# Fitting an antibody to a Nudix hydrolase surface

How does an antibody hold a surface that is both greasy and charged? This site, on a Nudix hydrolase domain-containing protein from the Parcubacteria group, mixes aromatic rings with arginines, glutamates and glutamines. A binder must cover the rings while giving the polar groups beside them suitable partners.

The target sequence is: MTSKVSKSIGAIVVNDQHDVLLLFRTFQRFWEFPKEKPHPGESEDATLRRGLKEEIGVEKFEFIQPFREEVYFDFQLGDEMINRQITYFAVHTNDSIKISEEHSQVGWFTFEKAKERLQFDNYRRLVDKLQTVLPKSPFKRA

The starting antibody Fv is: VH: QVQLKESGPGILQPSQTLSLTCSFSGFSMSTPGIAVSWIRQPSGKGLEWLAHIWWNDKKYYNPSLKSRLKISKDTSNNQVFLKITSVDTADTATYYCVQHPNDYWGQGTSVTVSS VL: DIVLTQSPGSLAVSLGQRATISCRASESVFDDIFLNLHWYQQKPGQPPKLLIYRASILESGIPDRFSGSGSRTDFTLTINPVEADDVATYYCQQINQYPWTFGAGTKLEIK

The predicted pose of the binder on its target:
Amino acid sequence: MTSKVSKSIGAIVVNDQHDVLLLFRTFQRFWEFPKEKPHPGESEDATLRRGLKEEIGVEKFEFIQPFREEVYFDFQLGDEMINRQITYFAVHTNDSIKISEEHSQVGWFTFEKAKERLQFDNYRRLVDKLQTVLPKSPFKRA
Amino acid sequence: QVQLKESGPGILQPSQTLSLTCSFSGFSMSTPGIAVSWIRQPSGKGLEWLAHIWWNDKKYYNPSLKSRLKISKDTSNNQVFLKITSVDTADTATYYCVQHPNDYWGQGTSVTVSS
Amino acid sequence: DIVLTQSPGSLAVSLGQRATISCRASESVFDDIFLNLHWYQQKPGQPPKLLIYRASILESGIPDRFSGSGSRTDFTLTINPVEADDVATYYCQQINQYPWTFGAGTKLEIK
């Protein structure tokens, strides 16, 4: 049995109303957060900025801190074990979202509706953790 | 309720252009993330993916037939089209349209290219 | 192109027994998250019907006597127990890379 580690950088993206952005992978029927694999030597910050631009067209954002959470997945593929780690940051943006058809459709969801769509307990726990660090009121009132 | 229905000429001659229409209801090609594929199946044989078109009009073709295929859509009339130029007897098959992500299939339309 | 090789080409199984259908891909269909391999059932005169997506996820409305498993290149569809309604041809499909490709099919019959 061999073991391989795969690392990615992702973001939980929040708007002024505290809605969470989810992406839908059409052919895999799966709701997820935006994420990206680092290039060799690329920092977490650089990977995140590139990934947000490429996947959802977001260039202007602010980090929501403190929030840096690691999520782990193990995949058993025959004799091979794949250990996947995704490090999630939380960001706030007012940019318009632009997706490609190959990667997803997009939706803004309340925290509760986001958790209904997410298939993994660890993703739902990320949303819960984010709620603990957000202001009690929306960033801006309409 | 999602429904798709293919229509075509039934029979045509070699060298002609095959024109197929997928008419559907229960979804719209204006919805982000929706795609429609064309897949064919010769009688008693396997399935071959031909092309698909995304809601934003991006198109992908099977390279083995790409020079002969043209996919297009009419979003307002809930239709997707496929043209296959210069048909031969090898193009004889049942042709299906398929909606993604929900994997709804039409009933198929039989096309015979008679020699 | 990813070539999918199904075996056996045909299979006869007694009612109530287990049927096992194999699909081998010429290249990995794992995209670092998902196994992009689907299983379809097709009865004569009908379009294919999706049974299993992402190698192992049962489509809504499909009985749990159907199951799928596999690794990067080697996949199995299992029907247990086989019922009369399962007489059909079964296809695997990969959507890991273009062009999307299908296996040649496995015909299941009742012994």

Every structure and outcome here comes from computation, and none rests on a binding measurement. The prefixes H: and L: mark the antibody's heavy and light chains, and target residues have no prefix. Numbering runs sequentially along each chain.

## L:E59W

In CDR-L2, L:E59 forms a salt bridge with R29. Can the broad ring of tryptophan serve this arginine as well as an opposite charge does?

Predicted binding is reduced, and the starting antibody remains the best design so far. L:W59 lies against R29, but that contact probably does not repay the lost charge pairing.

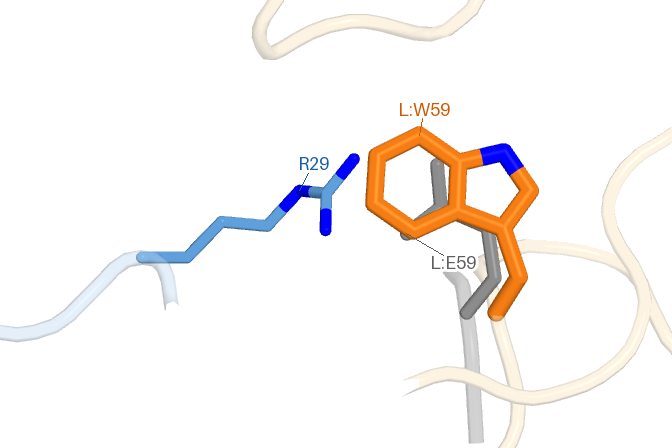
L:E59W beside R29, with the old side chain in gray, the new one in orange and the target in blue. The close-ups each come from a single predicted structure, whose polar contacts are dashed; a bond that most other predictions lack is treated as absent in the text.

## L:Y98W

L:Y98, in CDR-L3, only grazes F27. What happens when its ring becomes a larger one?

The variant scores far below the start and is dropped. It has no reliable modelled pose, so there are no new contacts to read. Tryptophan may be too bulky here, though that is only a guess.

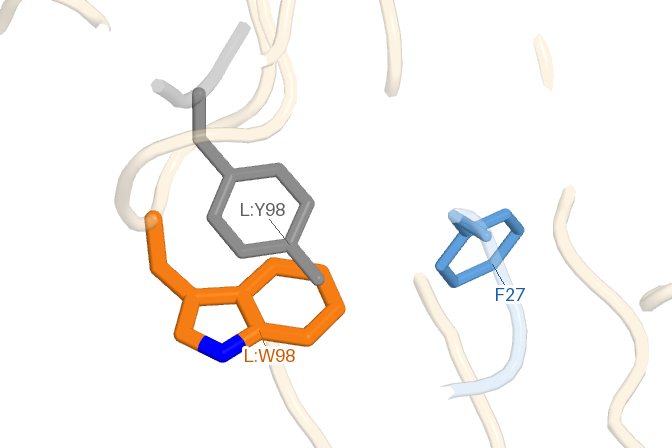
L:Y98W near F27.

## L:D32G and L:R54F

L:D32 in CDR-L1 makes a salt bridge with K37 and a backbone hydrogen bond to R84. L:R54 in CDR-L2 rests on Q28 and hydrogen-bonds to its backbone. Can glycine and phenylalanine stand in for these charged residues?

Predicted binding falls sharply, and neither replacement is kept. The complex cannot be modelled with confidence. Glycine has no charge to offer K37 and a phenyl ring cannot donate a hydrogen bond, so either change, or both, could be responsible.

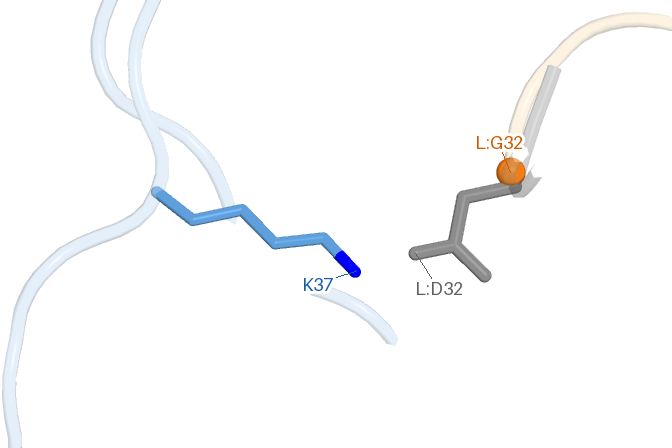
L:D32G near K37, with the variant laid onto the earlier design's pose.

## H:P101I

H:P101 in CDR-H3 sits against F24 and T26, and makes a backbone hydrogen bond to R29. Is isoleucine, also nonpolar, a fair exchange?

The result is a much poorer predicted binder with an uncertain pose, so proline stays. Its ring restricts the backbone, and may hold the loop in the shape that these contacts require.

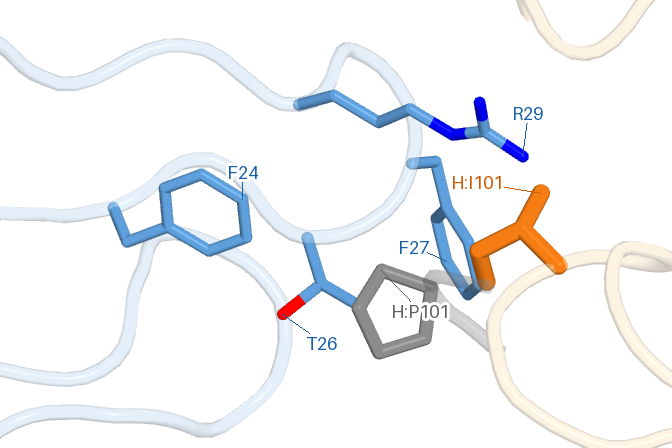
H:P101I among F24, T26, F27 and R29, with the variant laid onto the earlier design's pose.

## H:N102Y

The next residue in CDR-H3, H:N102, makes only glancing contact with R29. Does the longer reach of tyrosine matter?

Predicted binding is essentially unchanged, and the replacement is not adopted. H:Y102 does settle against R29, but an added contact need not add strength, perhaps because this arginine already has several partners.

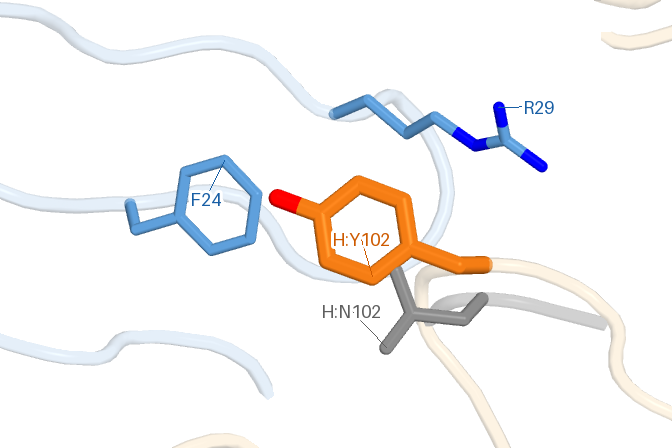
H:N102Y with F24 and R29.

## H:P32N

H:P32 in CDR-H1 just brushes Q105. How does asparagine, more flexible and more polar, fare beside this glutamine?

It scores about level with the start, which remains the best design so far. H:N32 leans on Q105 and makes a backbone hydrogen bond to it. That gain may be offset by giving up proline's rigidity.

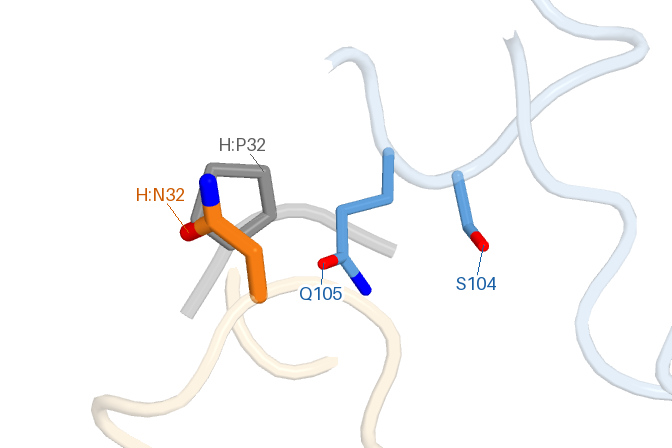
H:P32N beside S104 and Q105.

## L:W100F

L:W100 in CDR-L3 is one of several side chains surrounding F27. What does a smaller aromatic ring do in this cluster?

Predicted binding is improved, making this the best design so far. L:F100 still presses on F27, while H:A35 loses its contact with that ring and H:P32 comes to rest on Q105. The smaller side chain may let the target seat a little differently, although the contacts do not establish the cause.

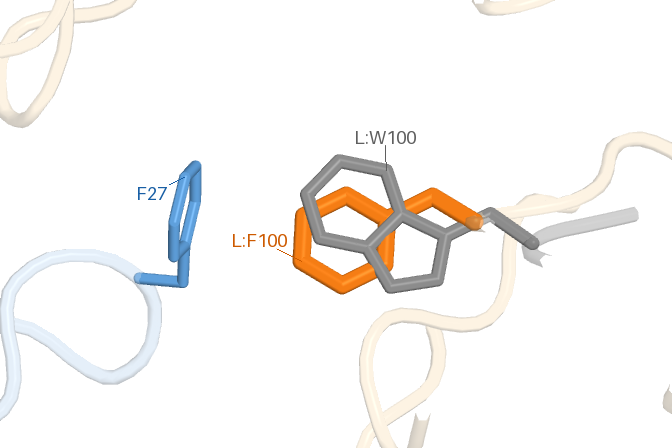
L:W100F next to F27.

## H:W55Y and L:R54Y

In the best design so far, H:W55 of CDR-H2 lies against S104, and L:R54 still touches Q28 and bonds to its backbone. Does tyrosine, with both a ring and a hydroxyl, suit these two positions?

The pair scores far below that design, gives no dependable pose and is discarded. Both variants that put an aromatic ring in place of L:R54 fare badly, suggesting that the arginine matters. Each carries a second replacement, however, so its role is never isolated.

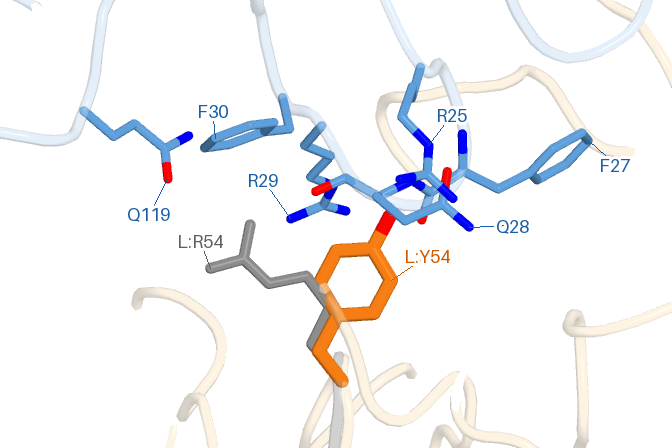
L:R54Y with R25, F27, Q28, R29, F30 and Q119, the variant laid onto the earlier design's pose.

## H:I34T

H:I34 in CDR-H1 has no consistent contact with the target. Does a smaller, more polar threonine make itself felt from there?

Predicted binding stays about the same, and isoleucine is retained. H:T34 makes no lasting contact either. Both side chains branch at the beta carbon, so they may support the loop similarly.

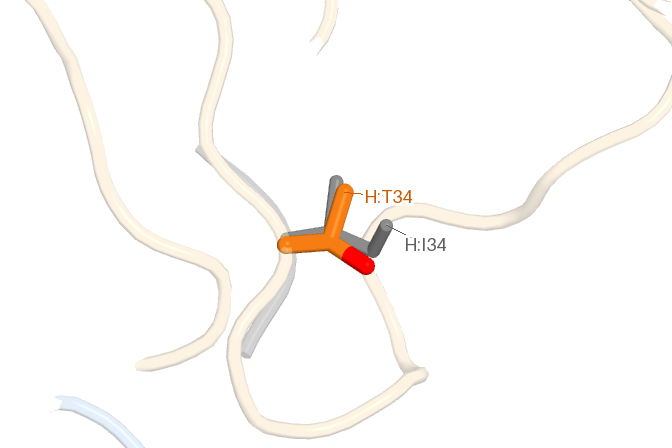
H:I34T, with no target residue close enough to be drawn.

## H:W54F and H:N102D

H:W54 in CDR-H2 covers T26, F27 and S104, while H:N102 lies at the fringe of R29. What follows from shrinking the ring and turning the amide into an acid?

This variant is a better predicted binder, and both replacements join L:W100F in the best design so far. H:F54 touches the same three residues, and H:D102 still only skims R29. A closer fit around F27 or a longer-range attraction to the arginine could contribute, but the contacts explain little and neither replacement can be credited alone.

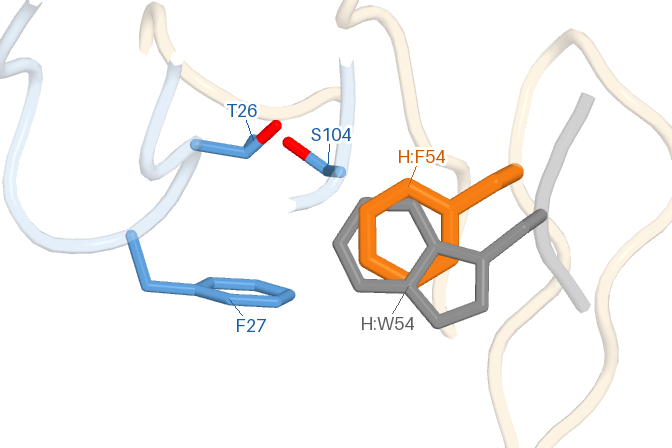
H:W54F against T26, F27 and S104.

## H:D103L and L:F34Q

H:D103 in CDR-H3 hardly reaches R29, and L:F34 in CDR-L1 rests on Q28 and F30. Is it worth making the first position greasy and the second polar?

Predicted binding is reduced, so both replacements are left behind. H:L103 remains marginal to R29, and L:Q34 keeps F30 but lets go of Q28. The L:D31 salt bridge with R25 and the L:N36 hydrogen bond to Q28 also disappear.

New hydrogen bonds link L:H38 to the F27 backbone and L:R54 to Q119, and L:R72 settles against E80, but these apparently do not compensate. A disturbed CDR-L1 is a plausible cause, though losing the acid near R29 may count too.

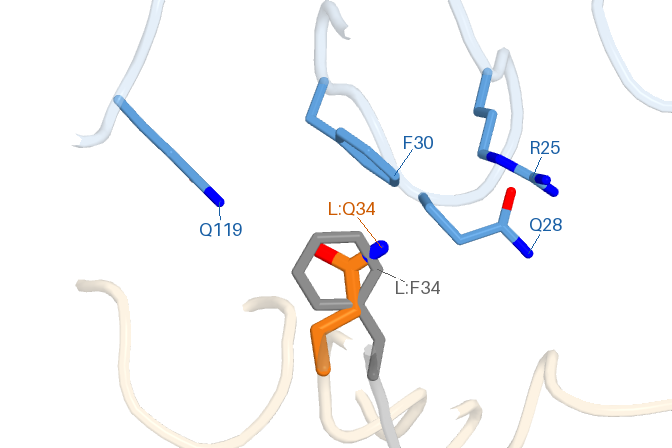
L:F34Q with R25, Q28, F30 and Q119.

## L:L35M and L:I95A

L:L35 in CDR-L1 touches L77, and L:I95 in CDR-L3 lies against F27 and Q28. How does the interface respond to a flexible methionine and a small alanine?

The variant scores below the best design so far and is set aside. L:M35 still meets L77, whereas L:A95 gives up its packing and makes only a backbone hydrogen bond to Q28. Elsewhere, L:D32 gains a backbone hydrogen bond to R84, and L:R72 is no longer close to the like-charged K4. Thinner cover over F27 is the likeliest cost, but methionine may share the blame.

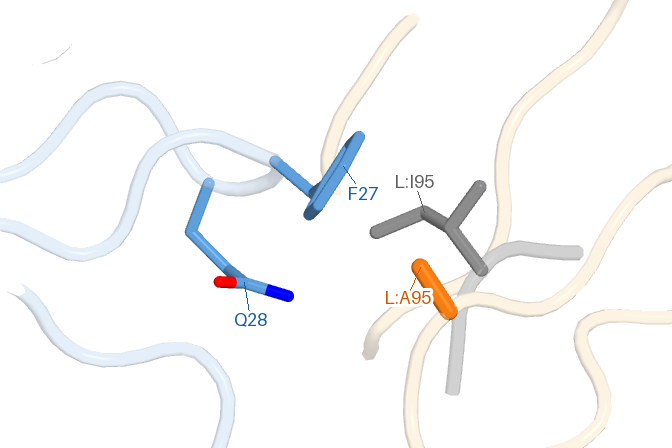
L:I95A beside F27 and Q28.

## L:H38W

L:H38 in CDR-L1 has only slight contact with F27. What does the larger surface of tryptophan bring?

Predicted binding hardly moves, and histidine stays. L:W38 reaches both F27 and Q28, but L:I95 loses touch with Q28. One contact seems to be traded for another.

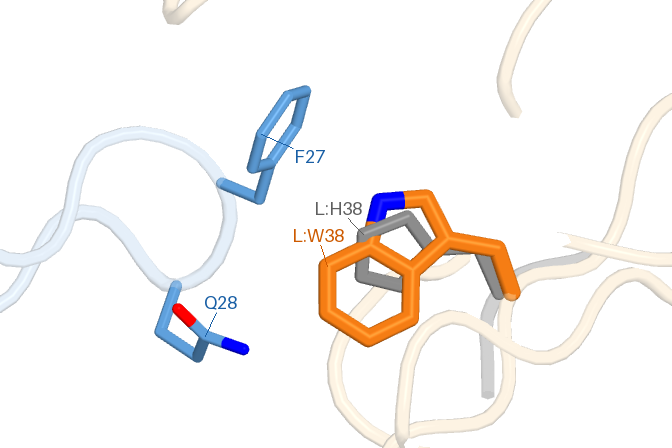
L:H38W next to F27 and Q28.

## L:D31E

L:D31 in CDR-L1 forms a salt bridge with R25. Glutamate carries the same charge one carbon farther out. Does so small a difference register?

Predicted binding is improved, and the replacement is kept. L:E31 preserves the bridge to R25, though it comes near the like-charged E102. Its neighbor L:D32 exchanges K37 for K35 as a salt-bridge partner and approaches the acidic E32, while L:I33 gains contact with F30. The extra length may let the loop settle in a way that outweighs the two potential repulsions.

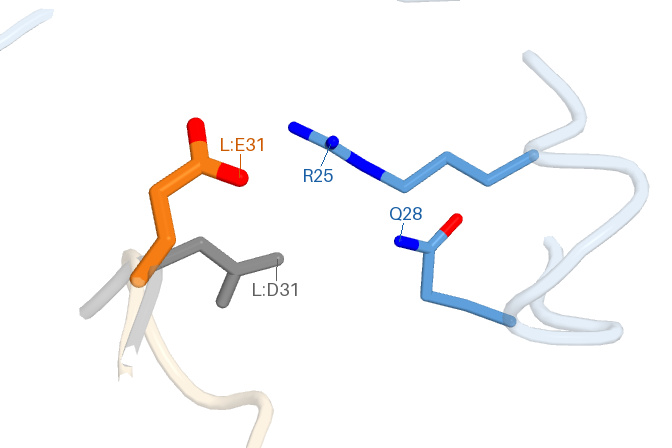
L:D31E with R25 and Q28.

## What this target asks of a binder

The best design overall carries H:W54F, H:N102D, L:D31E and L:W100F. It is a far better predicted binder than the start, and its interface is modelled with confidence.

Its sequence is: VH: QVQLKESGPGILQPSQTLSLTCSFSGFSMSTPGIAVSWIRQPSGKGLEWLAHIFWNDKKYYNPSLKSRLKISKDTSNNQVFLKITSVDTADTATYYCVQHPDDYWGQGTSVTVSS VL: DIVLTQSPGSLAVSLGQRATISCRASESVFEDIFLNLHWYQQKPGQPPKLLIYRASILESGIPDRFSGSGSRTDFTLTINPVEADDVATYYCQQINQYPFTFGAGTKLEIK

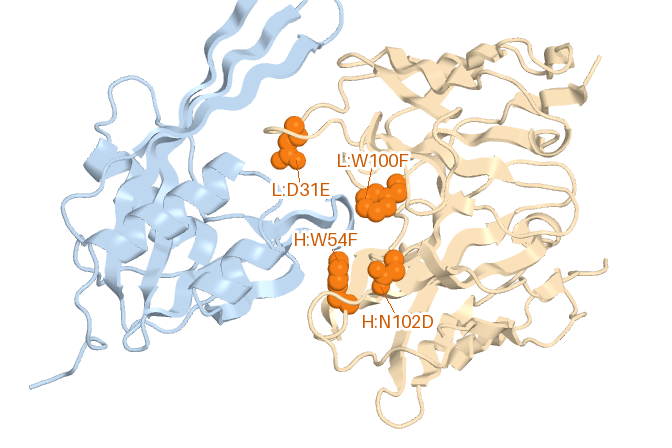
The whole final complex, with the target in pale blue, the binder in pale orange and the side chains that differ from the start as orange spheres.

The predictions favor a well-fitted cage around F27, built from H:H52, H:F54, H:H100, L:I95 and L:F100. Phenylalanine is preferred to tryptophan at L:100, and possibly at H:54. Proline suits H:101, against F24 and T26. Nonpolar side chains in CDR-L1 cover a second patch, with L:F30, L:I33, L:F34 and L:L35 spread over the target's F30, F75 and L77.

Around these patches, the predictions favor matched charges and hydrogen bonds. L:E31 pairs with R25, L:D32 with R25, K35 and R84, L:E59 with R29, and the framework residue L:R72 with E80. L:N36 and L:R54 hydrogen-bond to Q28.

They argue against tryptophan at L:59 or L:98 and isoleucine at H:101. Less firmly, since these changes come in pairs, they discourage a ring at L:54, glycine at L:32, glutamine at L:34 and alanine at L:95. Extra contact alone earns little at H:32, H:102 or L:38, and the predicted gains come from conservative changes in size, reach or charge.